# Substitutions in a nanobody designed against TusC

The target was the sulfurtransferase complex subunit TusC from Gammaproteobacteria: MNKPLFIQHRAPYQGYGALETLDALLVAAAFGQNPSVLFQGDGVWQLLPSQEAQLMGRTSVVAQLVALPLYDVDDIYVYEESLTARGLDVAQLALPVTRLKREEMAAFIAQHTPIIRF

The starting binder was a nanobody (VHH): QVQLVESGGALVQPGGSLRLSCAASGRSISDFNMRWYRQAPGKEREWVAYIPYSGGTTLYEDSVKGRFTISRDDARNTVYLQMNSLKPEDTAVYYCAAVRVSYNGKETYWGQGTQVTVSS

Predicted complex (target, then binder):
């Protein structure tokens, strides 16, 4: 059975990549594909509770992310080194996530197909 | 390895209140995200409320916002659903669910449900 992995690697509001990836994730969940989402690189900024969406006139990324469990999207992961590289701690994040260590990344990604990033 | 038992379901009049409990055993629920679902006769099961283990934001289905409150007492290994201003459309079997996600996958446990009936 295919389990898609969606990778969020762009900051919120730098283009539309974060929202496009999120839309695709929700479609996959609606079709029962039980997708995973992984935040890495600048994508980890999407997880912070205070985003300036209204100042930019755009849909709030974090508001949609905190609602993911309502759509049965629970497989939410963050690359730990992306957090530490940016001085962030999981306690600062708007929703619960599962941390992945460097040594776990290759095996984790290998458990998924397809891999989707925008 | 987690067993969930719901209780507190009853027959109540419209406008009444009930408090449901979900007692967990086998393991601590302190690292589980907890949810309430309900299923009315002839309908699909729907989520009602969600409380993350991290003390993050609780979430509610739109039709129950402002009337229902989910809470957790990790020391008693119990989750609660306080239901106020009950309506006939709240009549359902209410289920508790516990979800834990780790590197190795997702664990989900369900209770057997408790009946709530709201009728005049």
């Amino acid at each position: 059975m295919n389990k898609p992995l969606f990778i969020q690697h762009r900051a919120p509001y730098q283009g539309y990549g974060a929202l496009e990836t999120l839309d695709a994730l929700l479609v996959a969940a609606a079709f029962g594909q039980n997708p995973s989402v992984l935040f890495q690189g600048d994508g980890v900024w999407q997880l912070l509770p205070s985003q300036e969406a209204q100042l930019m006139g755009r849909t709030s990324v974090v508001a949609q992310l905190v609602a993911l469990p309502l759509y049965d999207v629970d497989d939410i992961y963050v690359y730990e080194e992306s957090l530490t590289a940016r001085g962030l701690d999981v306690a600062q994040l708007a929703l619960p996530v599962t941390r992945l260590k460097r040594e776990e990344m290759a095996a984790f990604i290998a458990q998924h197909t397809p891999i989707i990033r925008f | 390895q987690v067993q969930l038992v719901e209780s507190g379901g009853a027959l109540v009049q419209p406008g009444g209140s009930l408090r449901l409990s979900c007692a967990a055993s086998g393991r601590s629920i302190s690292d589980f995200n907890m949810r309430w679902y309900r299923q009315a006769p002839g309908k699909e099961r729907e989520w009602v409320a969600y409380i993350p283990y991290s003390g993050g934001t609780t979430l509610y289905e739109d039709s129950v916002k402002g009337r229902f409150t989910i809470s957790r007492d990790d020391a008693r290994n119990t989750v609660y659903l306080q239901m106020n201003s009950l309506k006939p459309e709240d009549t359902a079997v209410y289920y508790c669910a516990a979800v834990r996600v780790s590197y190795n996958g997702k664990e989900t446990y369900w209770g057997q449900g408790t009946q709530v009936t709201v009728s005049s």

Residues are numbered sequentially along each chain, without an antibody numbering scheme. All structures and outcomes below were predicted by computation, and none was verified by experiment.

The site on TusC combined a nonpolar helical patch (P69 and L70), an acidic loop (D72, D74 and D75), a loop proline (P96), and strand residues Y77, T98 and L100 beside helical E104. In the starting design, binder W47, Y50 and L59 covered the helical patch, while R35, Y37 and K106 made polar contacts with the acidic loop. Binder P52 and Y53 in CDR2 rested on target P96. In CDR3, V99, V101 and Y103 spanned the surface from target D74 to E104.

## 1. Positions 52 and 59

Substituting P to L at position 52 and L to M at position 59 gave a poorer predicted binder than the starting design. These CDR2 residues had lain against target P96 and L70, respectively. The variant could not be placed reliably on the target, so its contacts were unknown. Losing the proline may have loosened the loop, but either substitution could have been responsible.

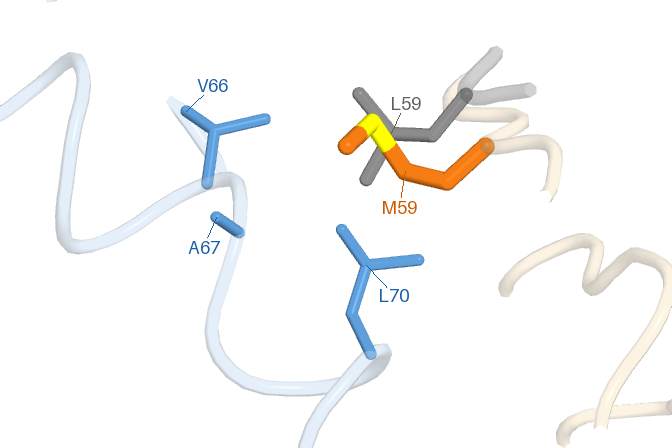
L to M at position 59 is shown near target V66, A67 and L70, with the old side chain gray, the new one orange and target residues blue. Dashes in these pictures mark polar contacts in a single prediction; the text goes by what most predictions agree on, which may be fewer bonds.

## 2. Positions 102 and 103

With S to L at position 102 and Y to A at position 103, the nanobody was a comparable predicted binder, and the starting design remained the current lead. Binder S102 had only grazed target Y77 and T98, whereas L102 formed a backbone hydrogen bond to Y77. The small A103 largely gave up the tyrosine's packing against target L100 and E104. The gain and loss in CDR3 may have offset each other.

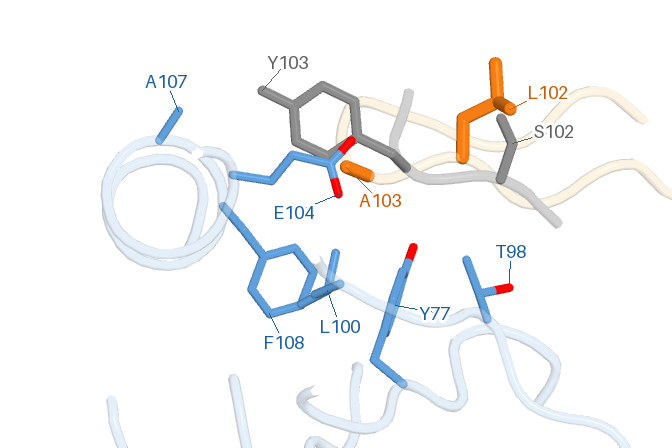
S to L at position 102 and Y to A at position 103 are shown with target Y77, T98, L100 and E104.

## 3. Positions 50 and 99

A poorer predicted binder resulted from Y to V at position 50 together with V to K at position 99. Binder Y50 had covered target P69, and binder V99 had sat against target D74. Although a lysine might be expected to suit the acidic loop, the variant had no dependable pose in which to look for a salt bridge.

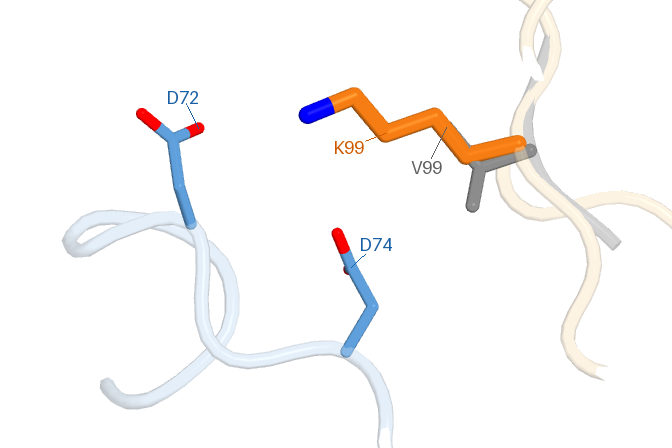
V to K at position 99 is overlaid on the earlier design's pose, beside target D72 and D74.

## 4. Positions 52 and 102

The variant carrying P to Q at position 52 and S to G at position 102 was a poorer predicted binder. It replaced the proline that met target P96 and a serine that made little contact, and its position on TusC was uncertain. Both substitutions allow more backbone freedom, which could have made CDR2 and CDR3 harder to hold in shape.

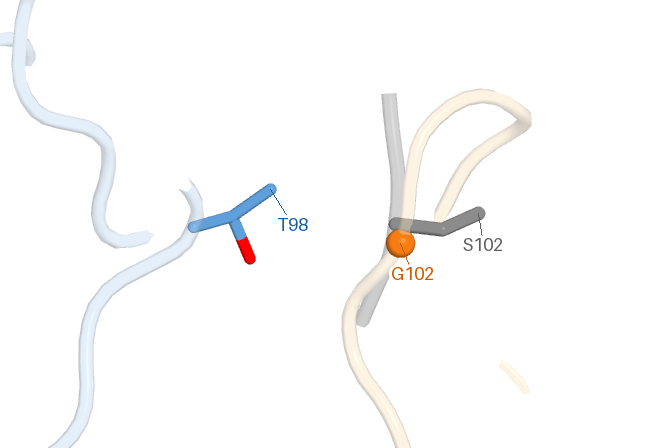
S to G at position 102 is overlaid on the earlier design's pose, near target T98.

## 5. Position 33

On its own, N to W at position 33 made a poorer predicted binder. The CDR1 asparagine had just brushed target P96. A tryptophan can stack well on proline, but no convincing complex emerged, perhaps because its large double ring did not fit the available space.

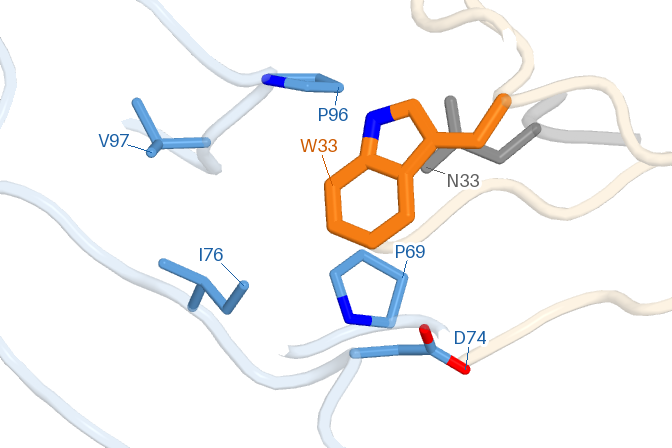
N to W at position 33 is shown among target P69, D74, I76, P96 and V97.

## 6. Positions 50 and 54

Combining Y to F at position 50 with S to Y at position 54 produced a poorer predicted binder. Phenylalanine kept the ring that had contacted target P69 but lacked the hydroxyl, while the new tyrosine added bulk where serine had scarcely reached target P96. The binding geometry was unresolved, and the two effects could not be separated.

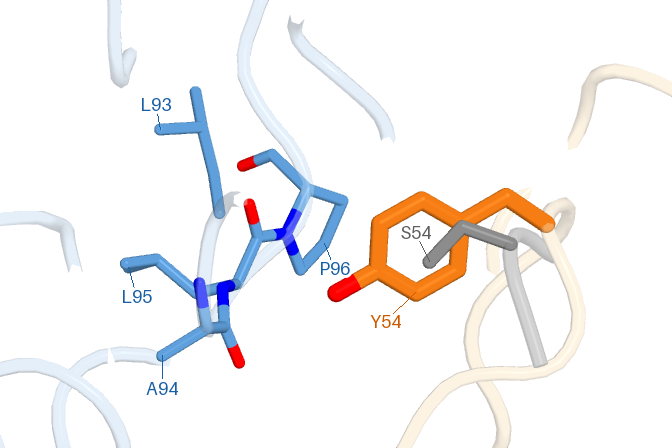
S to Y at position 54 is shown alongside target L93, A94, L95 and P96.

## 7. Position 103

The substitution Y to P at position 103 gave a far better predicted binder, which became the current lead. Proline preserved the tyrosine's packing against target L100 and E104 and added contact with target T98. In this design, binder S102 also made a backbone hydrogen bond to target Y77.

Proline offers a compact nonpolar surface and restricts the backbone, so it may have both fitted the strand surface and steadied CDR3. The alanine in variant 2 had made only glancing contacts, suggesting that small size alone was insufficient.

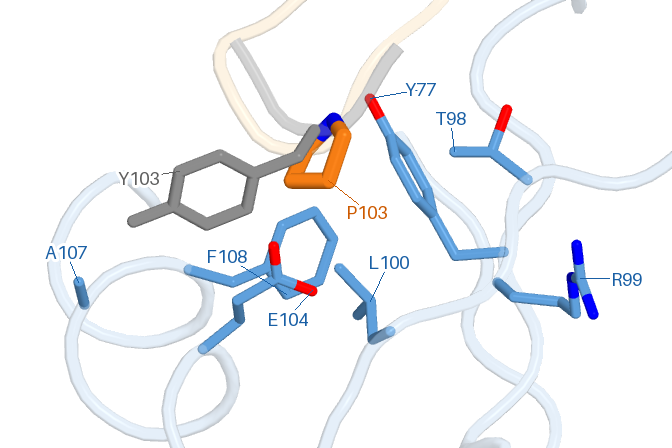
Y to P at position 103 is shown with surrounding target residues, including Y77, T98, L100 and E104.

## 8. Positions 50 and 102

Relative to the new lead, Y to L at position 50 with S to T at position 102 yielded a far poorer predicted binder. Neither the packing of binder residue 50 on target P69 nor the backbone bond from binder residue 102 to target Y77 could be assessed, as the variant lacked a credible pose. Leucine has no flat aromatic face, and threonine branches next to the backbone; either difference might have mattered.

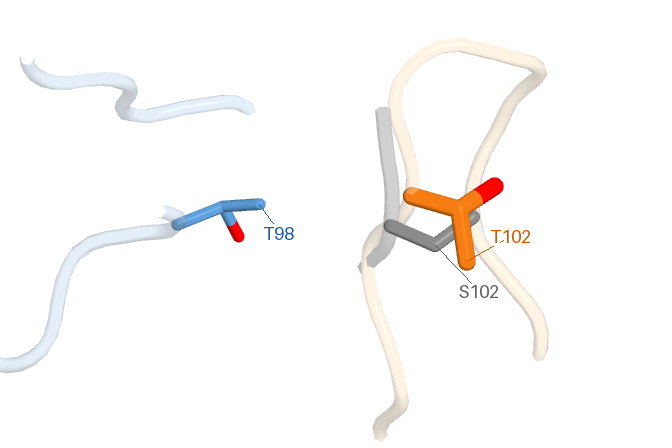
S to T at position 102 is shown next to target T98.

## 9. Position 50

Introduced alone, Y to I at position 50 made the nanobody a far poorer predicted binder. The tyrosine had rested on target P69, whereas the isoleucine variant could not be positioned with confidence. Hydrophobicity was apparently not enough here, and a branched aliphatic group may be a poor replacement for a ring lying against proline.

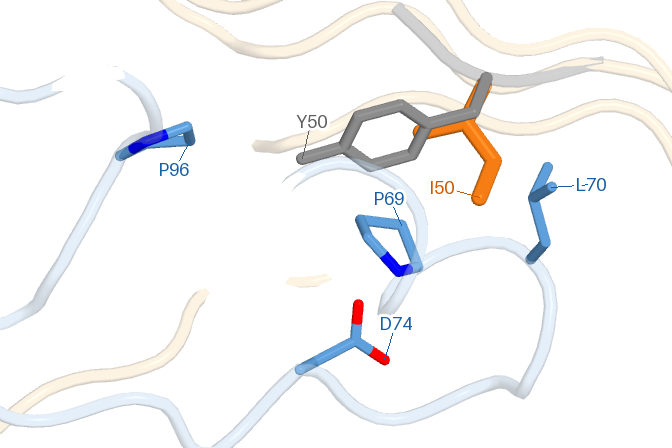
Y to I at position 50 is overlaid on the earlier design's pose, with target P69, L70, D74 and P96.

## 10. Position 101

Changing V to S at position 101 led to a poorer predicted binder. Serine retained the backbone hydrogen bond to target T98, but exchanged valine's packing against target D74 and Y77 for hydrogen bonds to the D74 backbone and to D75. Polar groups must shed water to pair at an interface, so the new bonds may have been worth less than the lost packing.

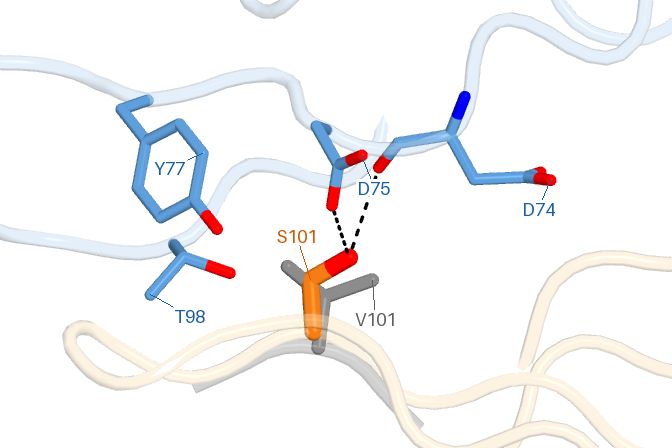
V to S at position 101 is shown with target D74, D75, Y77 and T98.

## 11. Positions 53 and 54

Together, Y to W at position 53 and S to N at position 54 gave a better predicted binder, and both were carried forward. In the preceding lead, binder Y53 had only skimmed target V97, and binder S54 had no persistent contact. Both new residues packed against target P96, and N54 hydrogen-bonded to the backbone of target L95.

Elsewhere, binder N33 gained packing on target P96, while binder Y37 lost its hydrogen bond to target D72. Fuller coverage of the proline plausibly outweighed that loss, although neither substitution was tested separately.

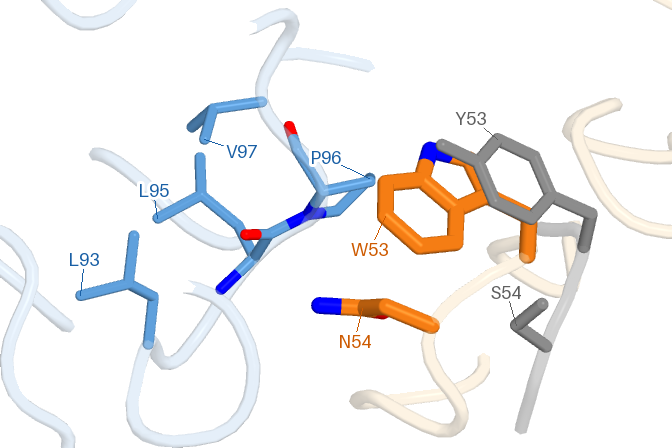
Y to W at position 53 and S to N at position 54 are shown beside target L93, L95, P96 and V97.

## 12. Position 101

A far poorer predicted binder than the current lead followed from V to L at position 101. Valine had fitted against target D74 and Y77 while its backbone bonded to target T98. Leucine is only one carbon larger, yet it left no well-defined complex. Its longer reach or different branching may have been incompatible with such a close backbone approach.

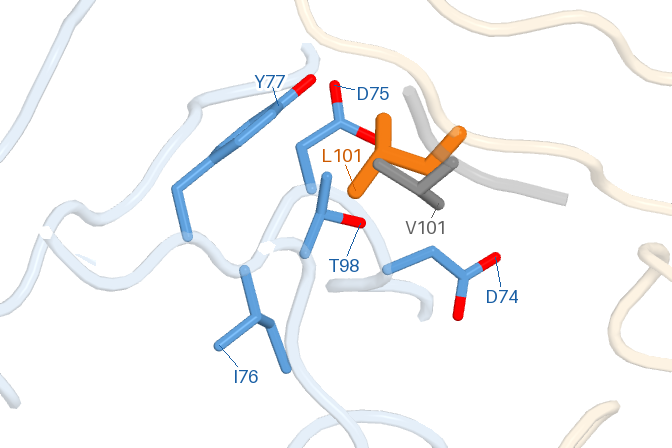
V to L at position 101 is shown among target D74, D75, I76, Y77 and T98.

## 13. Positions 101 and 102

Pairing V to Y at position 101 with S to T at position 102 gave a far poorer predicted binder. The original residues had made backbone hydrogen bonds to target T98 and Y77, respectively, but the variant's contacts could not be assigned. Crowding by tyrosine would agree with the leucine result, although the threonine may also have contributed.

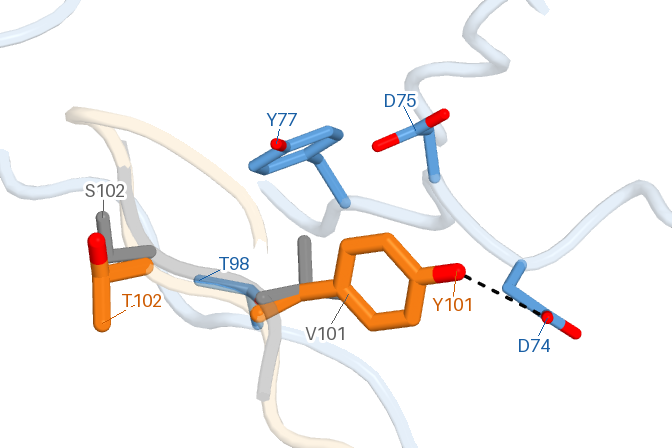
V to Y at position 101 and S to T at position 102 are shown with target D74, D75, Y77 and T98.

## 14. Positions 33 and 99

With N to Y at position 33 and V to H at position 99, the design was a poorer predicted binder. Binder Y33 contacted target P96, as the asparagine had, but H99 lost valine's packing on target D74 and found no stable partner. The hydrogen bond from binder N54 to the target L95 backbone also disappeared. Either loss could have contributed to the decline.

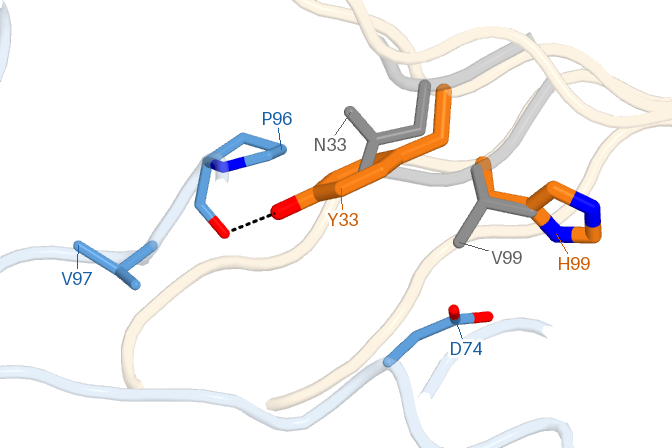
N to Y at position 33 and V to H at position 99 are shown near target D74, P96 and V97.

## 15. Position 50

The single substitution Y to V at position 50 produced a far poorer predicted binder. The short valine hardly reached target P69. Binder N33 also lost its packing on target P96, and binder N54 its bond to the target L95 backbone. The tyrosine may therefore have helped to seat neighboring parts of the binder as well as covering the proline.

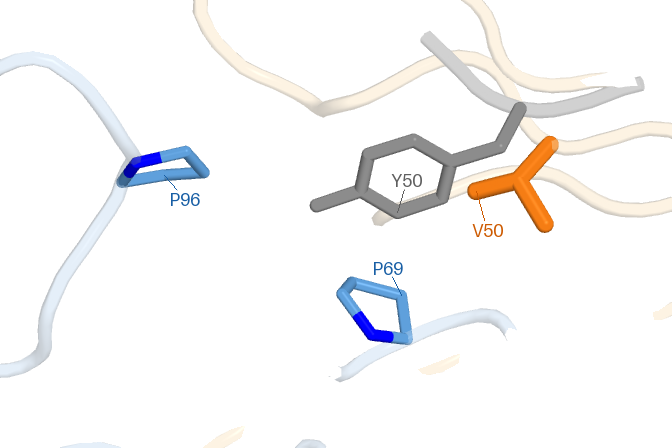
Y to V at position 50 is shown with target P69 and P96.

## 16. Positions 100 and 104

The variant with R to H at position 100 and N to M at position 104 was a better predicted binder and became the current lead. Direct contacts did not explain this: before and after, binder residue 100 had no lasting target contact, and residue 104 only grazed target Q111.

Elsewhere, binder R35 gained packing on target P69, binder Y37 recovered its hydrogen bond to target D72, and binder P103 formed a backbone hydrogen bond to target Q111. Binder N33 lost its packing on target P96, and binder N54 its bond to target L95. One or both substitutions may have acted indirectly through the shape of CDR3.

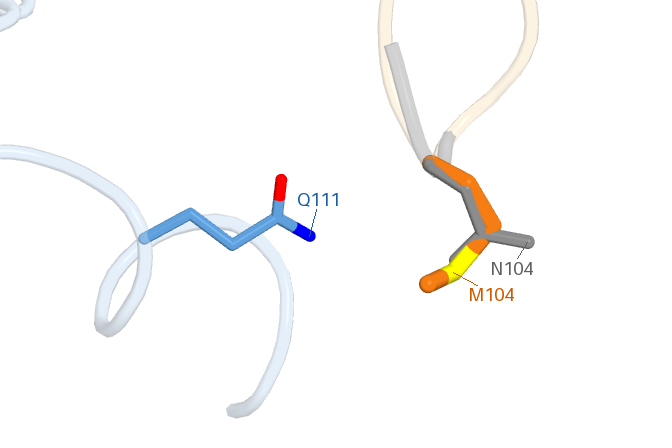
N to M at position 104 is shown beside target Q111.

## 17. Positions 50 and 99

Substituting Y to L at position 50 and V to R at position 99 made a far poorer predicted binder. The replaced residues had packed against target P69 and D74, and no trustworthy pose showed whether arginine could pair with the acidic loop. Given variants 9 and 15, losing the tyrosine may have been sufficient, leaving the arginine's effect unknown.

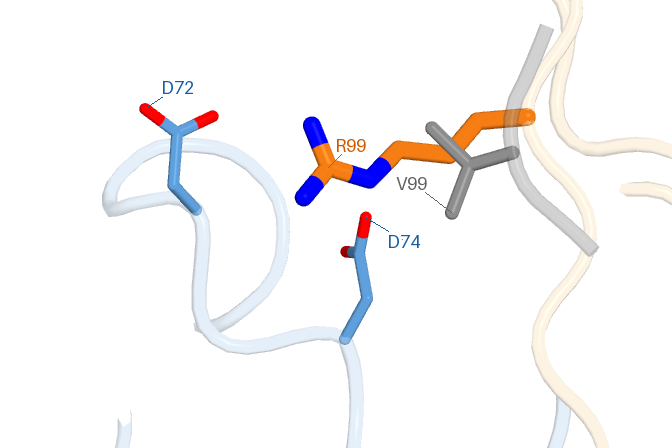
V to R at position 99 is shown near target D72 and D74.

## Final design and target preferences

Variant 16 was the best design overall and a far better predicted binder than the start. It carried Y to W at position 53, S to N at position 54, R to H at position 100, Y to P at position 103 and N to M at position 104.

Its sequence was: QVQLVESGGALVQPGGSLRLSCAASGRSISDFNMRWYRQAPGKEREWVAYIPWNGGTTLYEDSVKGRFTISRDDARNTVYLQMNSLKPEDTAVYYCAAVHVSPMGKETYWGQGTQVTVSS

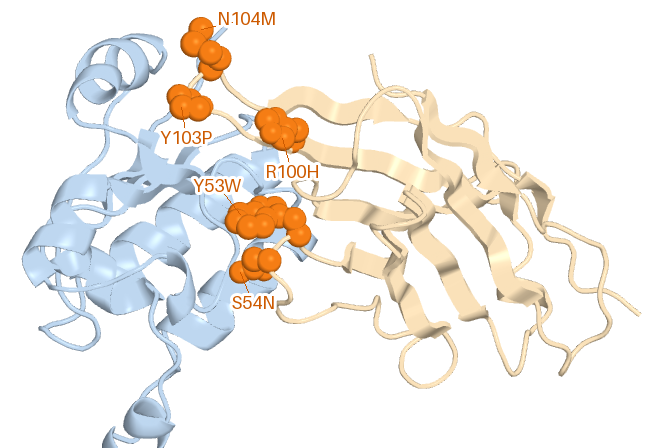
The whole final complex is shown with the target pale blue, the binder pale orange and the side chains that differ from the start as orange spheres.

The predictions favored covering the target's two prolines with ring-shaped side chains. Binder Y50 lay on target P69, with binder W47 and L59 extending the nonpolar contact over target L70. Binder P52 and W53, joined by N54, covered target P96. The acidic loop was met by positive or hydrogen-bonding groups from binder R35, Y37 and K106.

In CDR3, the predictions favored compact residues: V99 against target D74, V101 against target D74 and Y77, and P103 over target T98, L100 and E104. Backbone hydrogen bonds from binder residues 101 to 103 accompanied this packing. Proline at position 103 was the only gain traced to a single substitution; W53 with N54, and H100 with M104, were supported only as pairs.

The clearest changes to avoid, according to the predictions, were an aliphatic replacement for binder Y50, a longer or a small polar side chain at position 101, and tryptophan at position 33. Replacing binder P52 or V99 was also disfavored, though only in combination with other substitutions. Throughout, the predictions favored keeping a close fit, even where a substitution offered extra hydrogen bonds to the acidic loop.